An arginine on one strand of the target, a DUF4304 domain-containing protein from Anaerococcus, offers a positive charge to an approaching partner. The partner here is a helical minibinder of 91 residues. Every structure and outcome described is computed, and none comes from a binding measurement.

Target: MKTKEFIKRVEELGFKVNKGITRICIVSEGLTVATISTERVHYINCFCFVDIEWENQDKLFNLIVEYAKTPIEDREEEKKYYLKHRWIKNSINGKGYLNCFIHDDIMRLSSTLQDKSAKTQFTRKEIEEIKKKFDTDLKDFELVEVENENKHTSCI

Starting binder: SKMTAEDYRLKFFMLYEDGKNMEEFMKKEPVSDELKELLEELMKMLEKYLSSDIKDEEELEKAYEKMMSIYREVRRLLREFLKRKRRRKKS

The arginine, target R23, pairs with E17 and D18 on the binder's first helix. The third helix lies against target L31 and I52, with basic side chains reaching target E29 and D51. All mutations are in the binder, and each mutant is built on and compared with the baseline, the best design so far.

## Mutant 1

With F13E/R86Y, predicted affinity falls. Binder F13 has no steady contact, but R86 forms a salt bridge with target E29 and a hydrogen bond to the target's E53 backbone. Tyrosine cannot supply that charge, a plausible cost, although the mutant has no reliable pose to inspect.

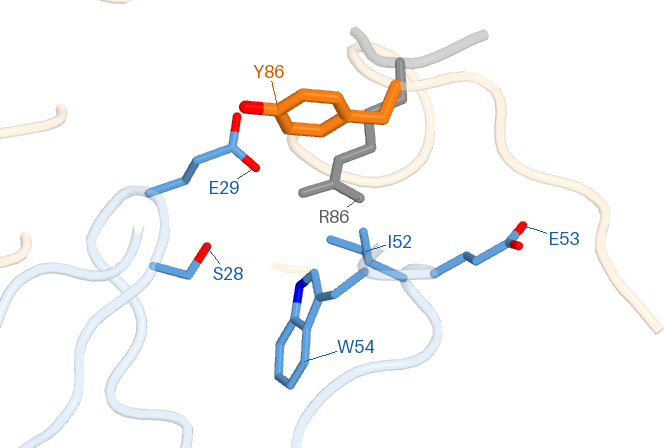
R86Y overlaid on the baseline pose near target E29 and I52 to W54, with the old side chain gray, the new one orange and the target blue. The close-ups each come from a single predicted structure, whose polar contacts are dashed; some don't hold up in repeat predictions, and the text doesn't count them.

## Mutant 2

F13V/D18K sends predicted affinity sharply down. Binder D18 pairs with target R23 and hydrogen-bonds to target T32, so lysine would put like charges together. Repulsion is only an inference, since the pose is uncertain and F13 changes too.

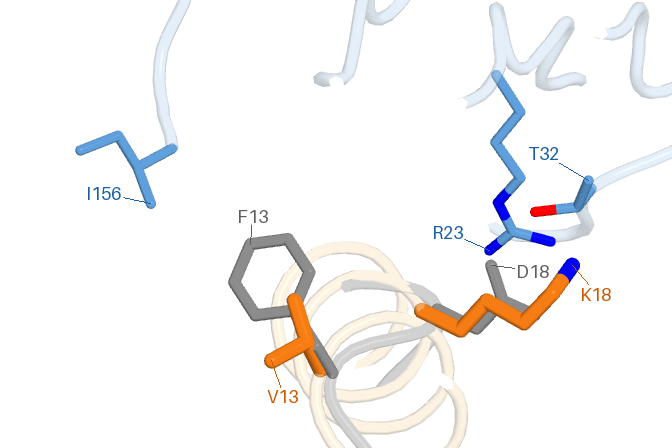
F13V/D18K overlaid on the baseline pose, with target R23 and T32.

## Mutant 3

F13L/L78M leaves predicted affinity about level, and is not kept. Position 13 still makes no steady contact, while methionine preserves the third helix's packing on target L31 and adds G30. The binder's E17 loses its salt bridge to target R23 with no evident net cost.

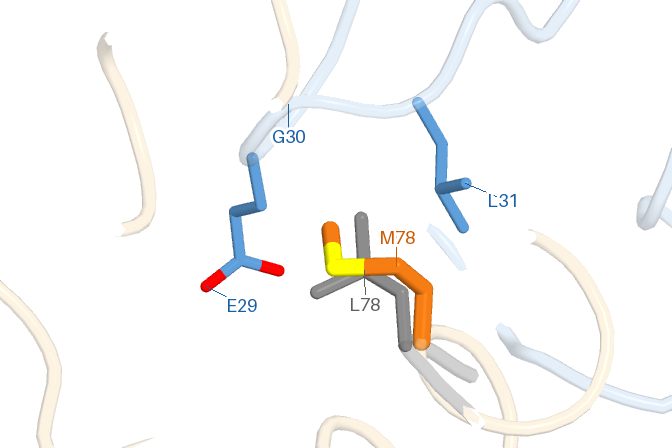
L78M beside target E29, G30 and L31.

## Mutant 4

For E17R/F25V, predicted affinity holds steady and the baseline stands. Position 17 exchanges its salt bridge with target R23 for packing on target C46, and valine loses the ring's contact with target E29 and G30. The binder docks differently, so this says little about tolerance in the original pose.

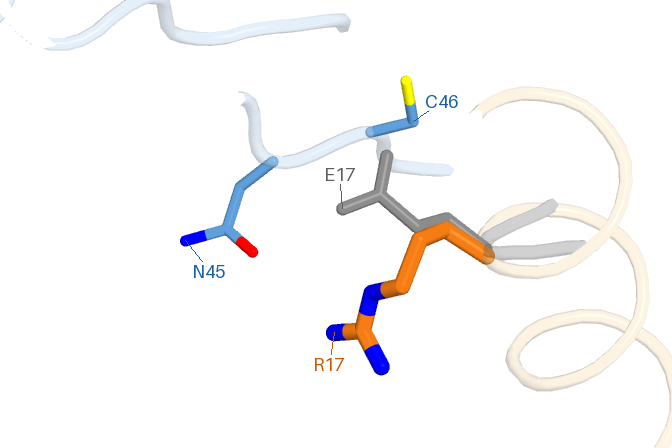
E17R near target N45 and C46, with the old binder overlaid on the new pose.

## Mutant 5

Predicted affinity rises with R75Q/L82I, which becomes the baseline. Isoleucine keeps leucine's contacts with target E29, L31 and I52. Glutamine gives up arginine's hydrogen bond to the target's T32 backbone and only grazes L31. These third-helix contacts do not explain the gain.

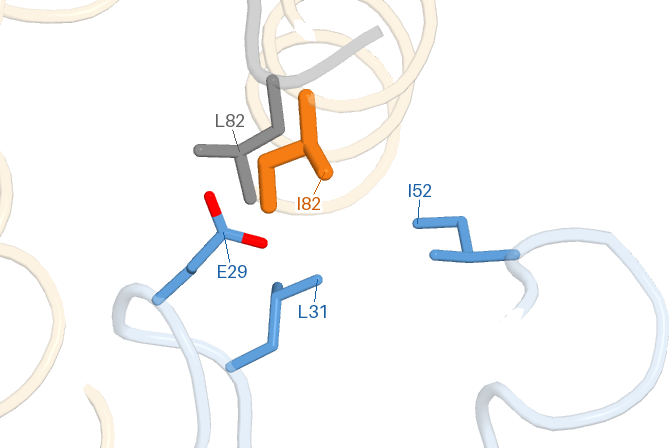
L82I against target E29, L31 and I52.

## Mutant 6

N21H/F25Y brings a steep fall in predicted affinity. In the baseline, binder N21 hydrogen-bonds to target N18 and rests on V27, while binder F25 covers target E29 and G30. Both replacements are larger, but without a dependable pose the cause remains unclear.

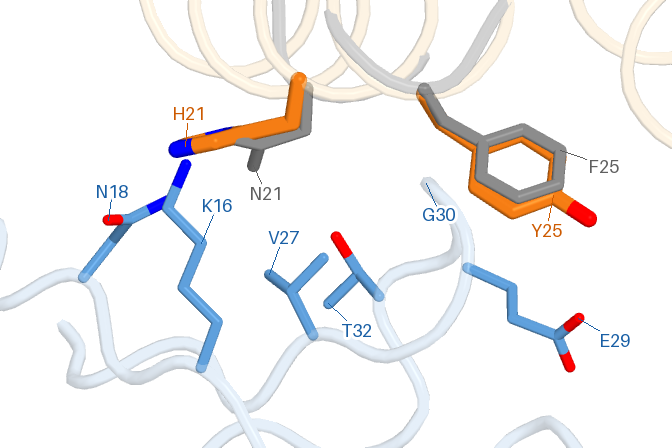
N21H/F25Y overlaid on the baseline pose, near target N18, V27, E29 and G30.

## Mutant 7

Predicted affinity falls with F25K/R86Y. The binder shifts to another pose, in which neither new residue holds a steady contact. Losing both the ring and the arginine that meet target E29 probably loosens the original arrangement.

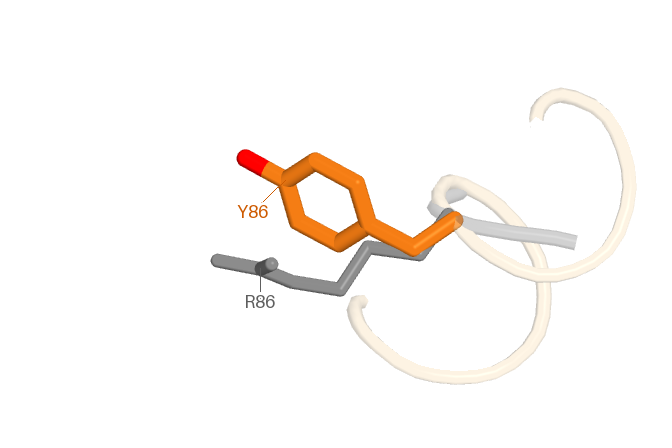
R86Y with the old binder overlaid on the new pose, where no target residue is near enough to draw.

## Mutant 8

Under L10A/K83D, predicted affinity falls. Binder L10 only brushes target T22, whereas K83 pairs with target D51 and packs on I52. Neither replacement keeps contact, and aspartate may be repelled by D51. The binder also loses the packing of I82 on target I52 and the salt bridge from K85 to target E29.

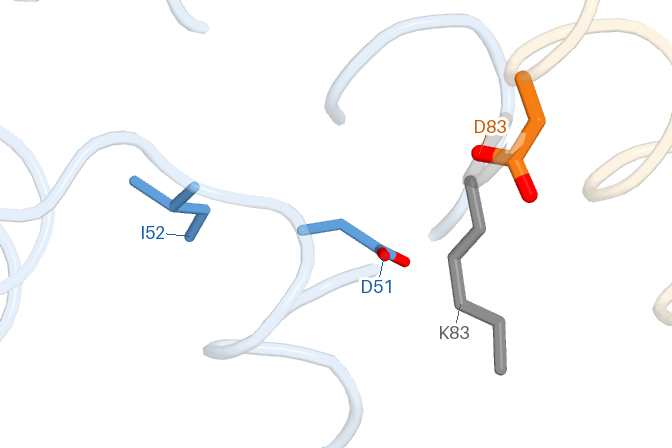
K83D near target D51 and I52.

## Mutant 9

M14E/N21H makes predicted affinity rise, and both mutations are carried forward. Position 14 keeps its packing and backbone hydrogen bond with target R23, now with a complementary charge. Histidine retains the contacts with target N18 and V27, adding a hydrogen bond to T32 and packing on N18 and C25. A polar ring seems to suit this mixed surface, though its share is not isolated. N21H also appears in mutant 6, so its context evidently matters.

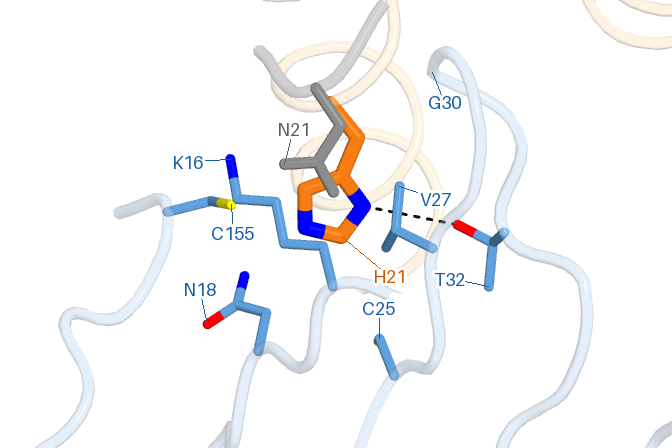
N21H among target N18, C25, V27 and T32.

## Mutant 10

With F25Y/R79I, predicted affinity rises, giving a new baseline. Tyrosine keeps the ring's packing and adds a hydrogen bond to target E29. On the third helix, isoleucine gives up a salt bridge to target D51 but packs on L31, D51 and I52, plausibly suiting the two nonpolar side chains there. Binder Q75 gains contact with target C48, and binder K83 trades its salt bridge with target D51 for a hydrogen bond to that residue's backbone.

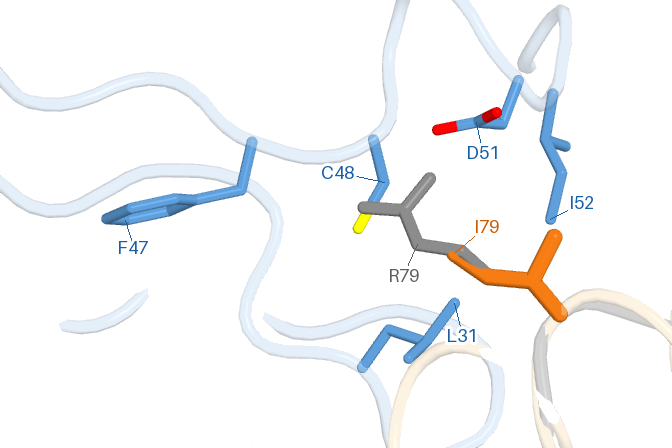
R79I beside target L31, D51 and I52.

## Mutant 11

M26I/E29Q barely moves predicted affinity, and the baseline stays. Binder M26, on the first helix, and the binder's own E29, in a loop, have no steady target contact before or after.

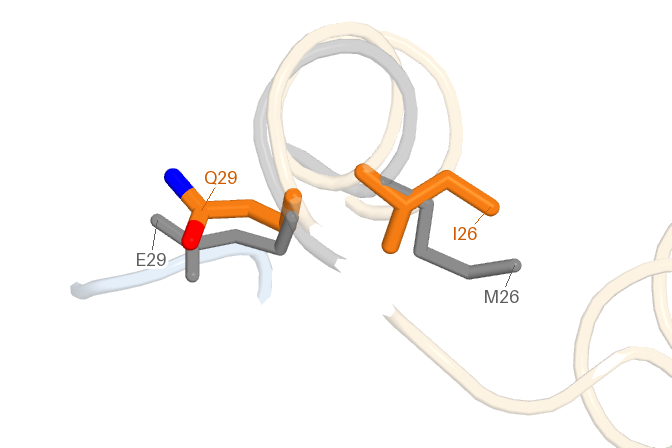
M26I/E29Q, with no target residue near enough to draw.

## Mutant 12

Predicted affinity is essentially unchanged by S51N/I54T, which is set aside. These binder positions, on the second helix and in a loop, stay out of steady contact with the target.

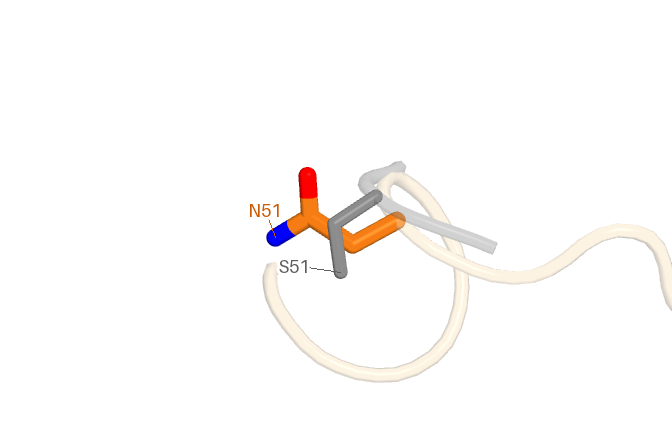
S51N, with no target residue within drawing range.

## Mutant 13

M22R/R86W makes predicted affinity fall. Position 22 loses its backbone-to-backbone hydrogen bond with target G30, and binder I79 leaves target L31. Tryptophan packs on target I52 and W54, but forfeits arginine's bonds to target E29 and the E53 backbone. The added packing apparently cannot cover these combined losses.

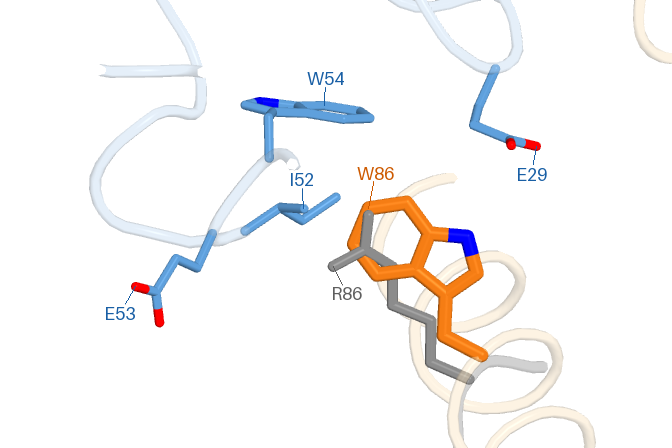
R86W near target E29, I52, E53 and W54.

## Mutant 14

Predicted affinity falls sharply with E14Q/H21K. Glutamine keeps the contacts with target R23. Lysine preserves histidine's packing but loses the hydrogen bonds to target N18 and T32 and brings positive charge near R23, making it the likelier cause. Binder M22 and Y25 also lose their hydrogen bonds, and Q75 leaves target C48.

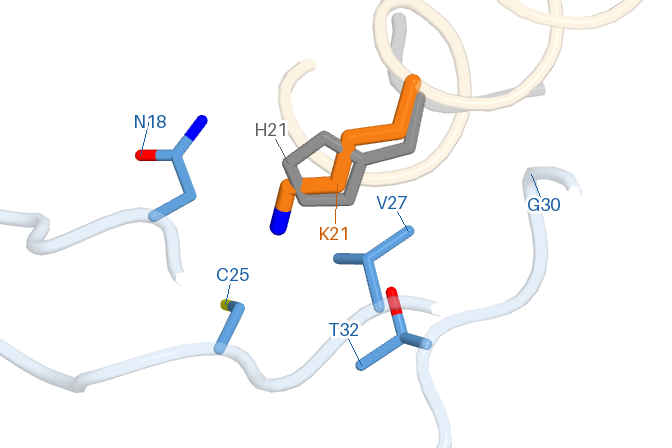
H21K among target N18, C25, V27 and T32.

## Mutant 15

With E17Q/R86Q, predicted affinity falls. The binder loses salt bridges to target R23 and E29, along with the bond to the E53 backbone, and both glutamines merely skim the surface. Binder I82 gains packing on target W54, apparently too little to compensate. As the bridge from position 17 disappears without net cost in mutant 3, position 86 may matter more.

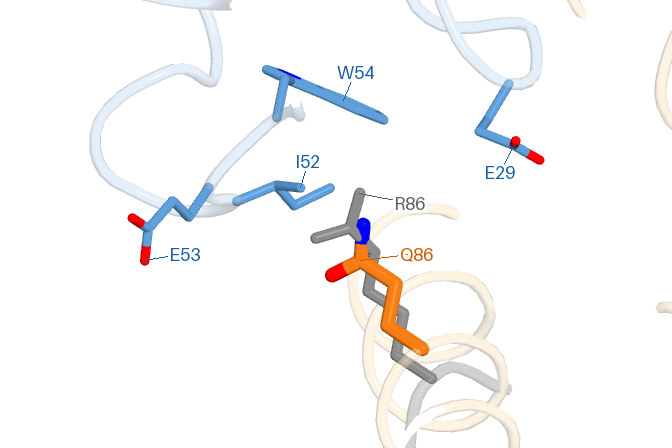
R86Q near target E29, I52, E53 and W54.

## Mutant 16

D18N/Y25F keeps predicted affinity much the same, and is not adopted. Asparagine replaces the salt bridge to target R23 with a hydrogen bond and still bonds to T32. Phenylalanine loses the hydrogen bond to target E29 but keeps its packing. Both the charge and the hydroxyl seem dispensable, which hints that R79I contributes to the gain in mutant 10.

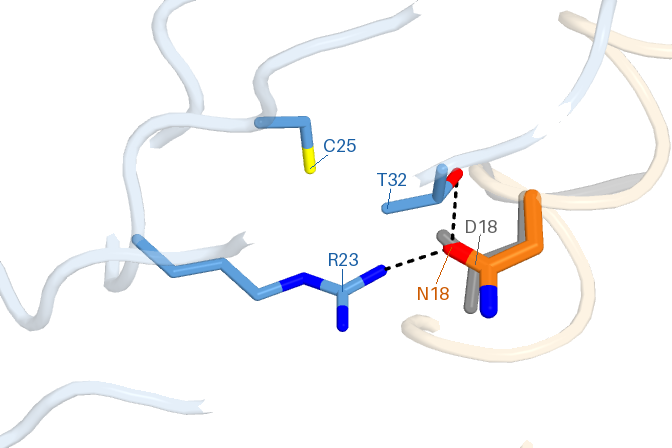
D18N beside target R23, C25 and T32.

## Mutant 17

E14V/K83R produces a large fall in predicted affinity, and no trustworthy pose. In the baseline, binder E14 lies along target R23 and binder K83 bonds to the backbone of target D51. Short, branched valine may pack poorly where methionine, glutamate and glutamine all make contact, or arginine may fit badly at 83. The two effects cannot be separated.

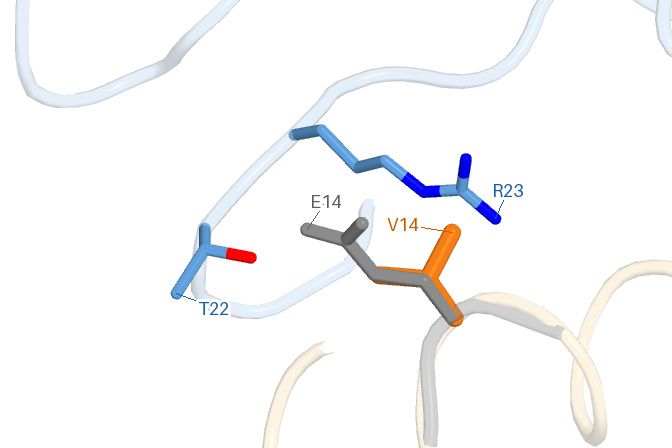
E14V overlaid on the baseline pose, beside target T22 and R23.

## What the target asks of a binder

The best design is mutant 10, carrying M14E/N21H/F25Y/R75Q/R79I/L82I. Its predicted affinity is far above that of the start, and its interface is modelled with confidence.

Final binder: SKMTAEDYRLKFFELYEDGKHMEEYMKKEPVSDELKELLEELMKMLEKYLSSDIKDEEELEKAYEKMMSIYREVQRLLIEFIKRKRRRKKS

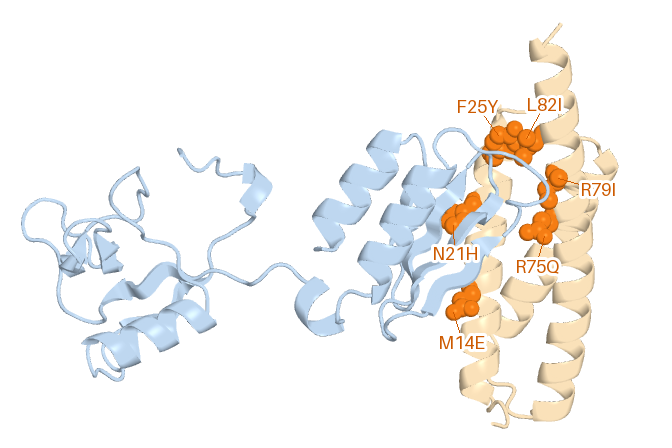
The final complex, with the target pale blue, the binder pale orange and the side chains that differ from the start as orange spheres.

On the binder's first helix, the predictions favor a long, unbranched side chain at 14 and acidic partners for target R23 at 17 and 18, with asparagine also serving at 18. They favor histidine at 21, bridging target N18 and T32, alongside glutamate at 14. Methionine at 22 keeps the backbone bond to target G30, and an aromatic ring at 25 covers target E29 and G30.

On the third helix, they favor nonpolar side chains at 78, 79 and 82 around target L31 and I52, with glutamine at 75. Basic residues complete the edge: lysine at 83 for target D51, and lysine at 85 and arginine at 86 for target E29.

The predictions disfavor lysine at 18 or 21, near target R23, and replacing the binder's K83 or R86. Because every mutant changes two residues, these preferences are inferences from pairs.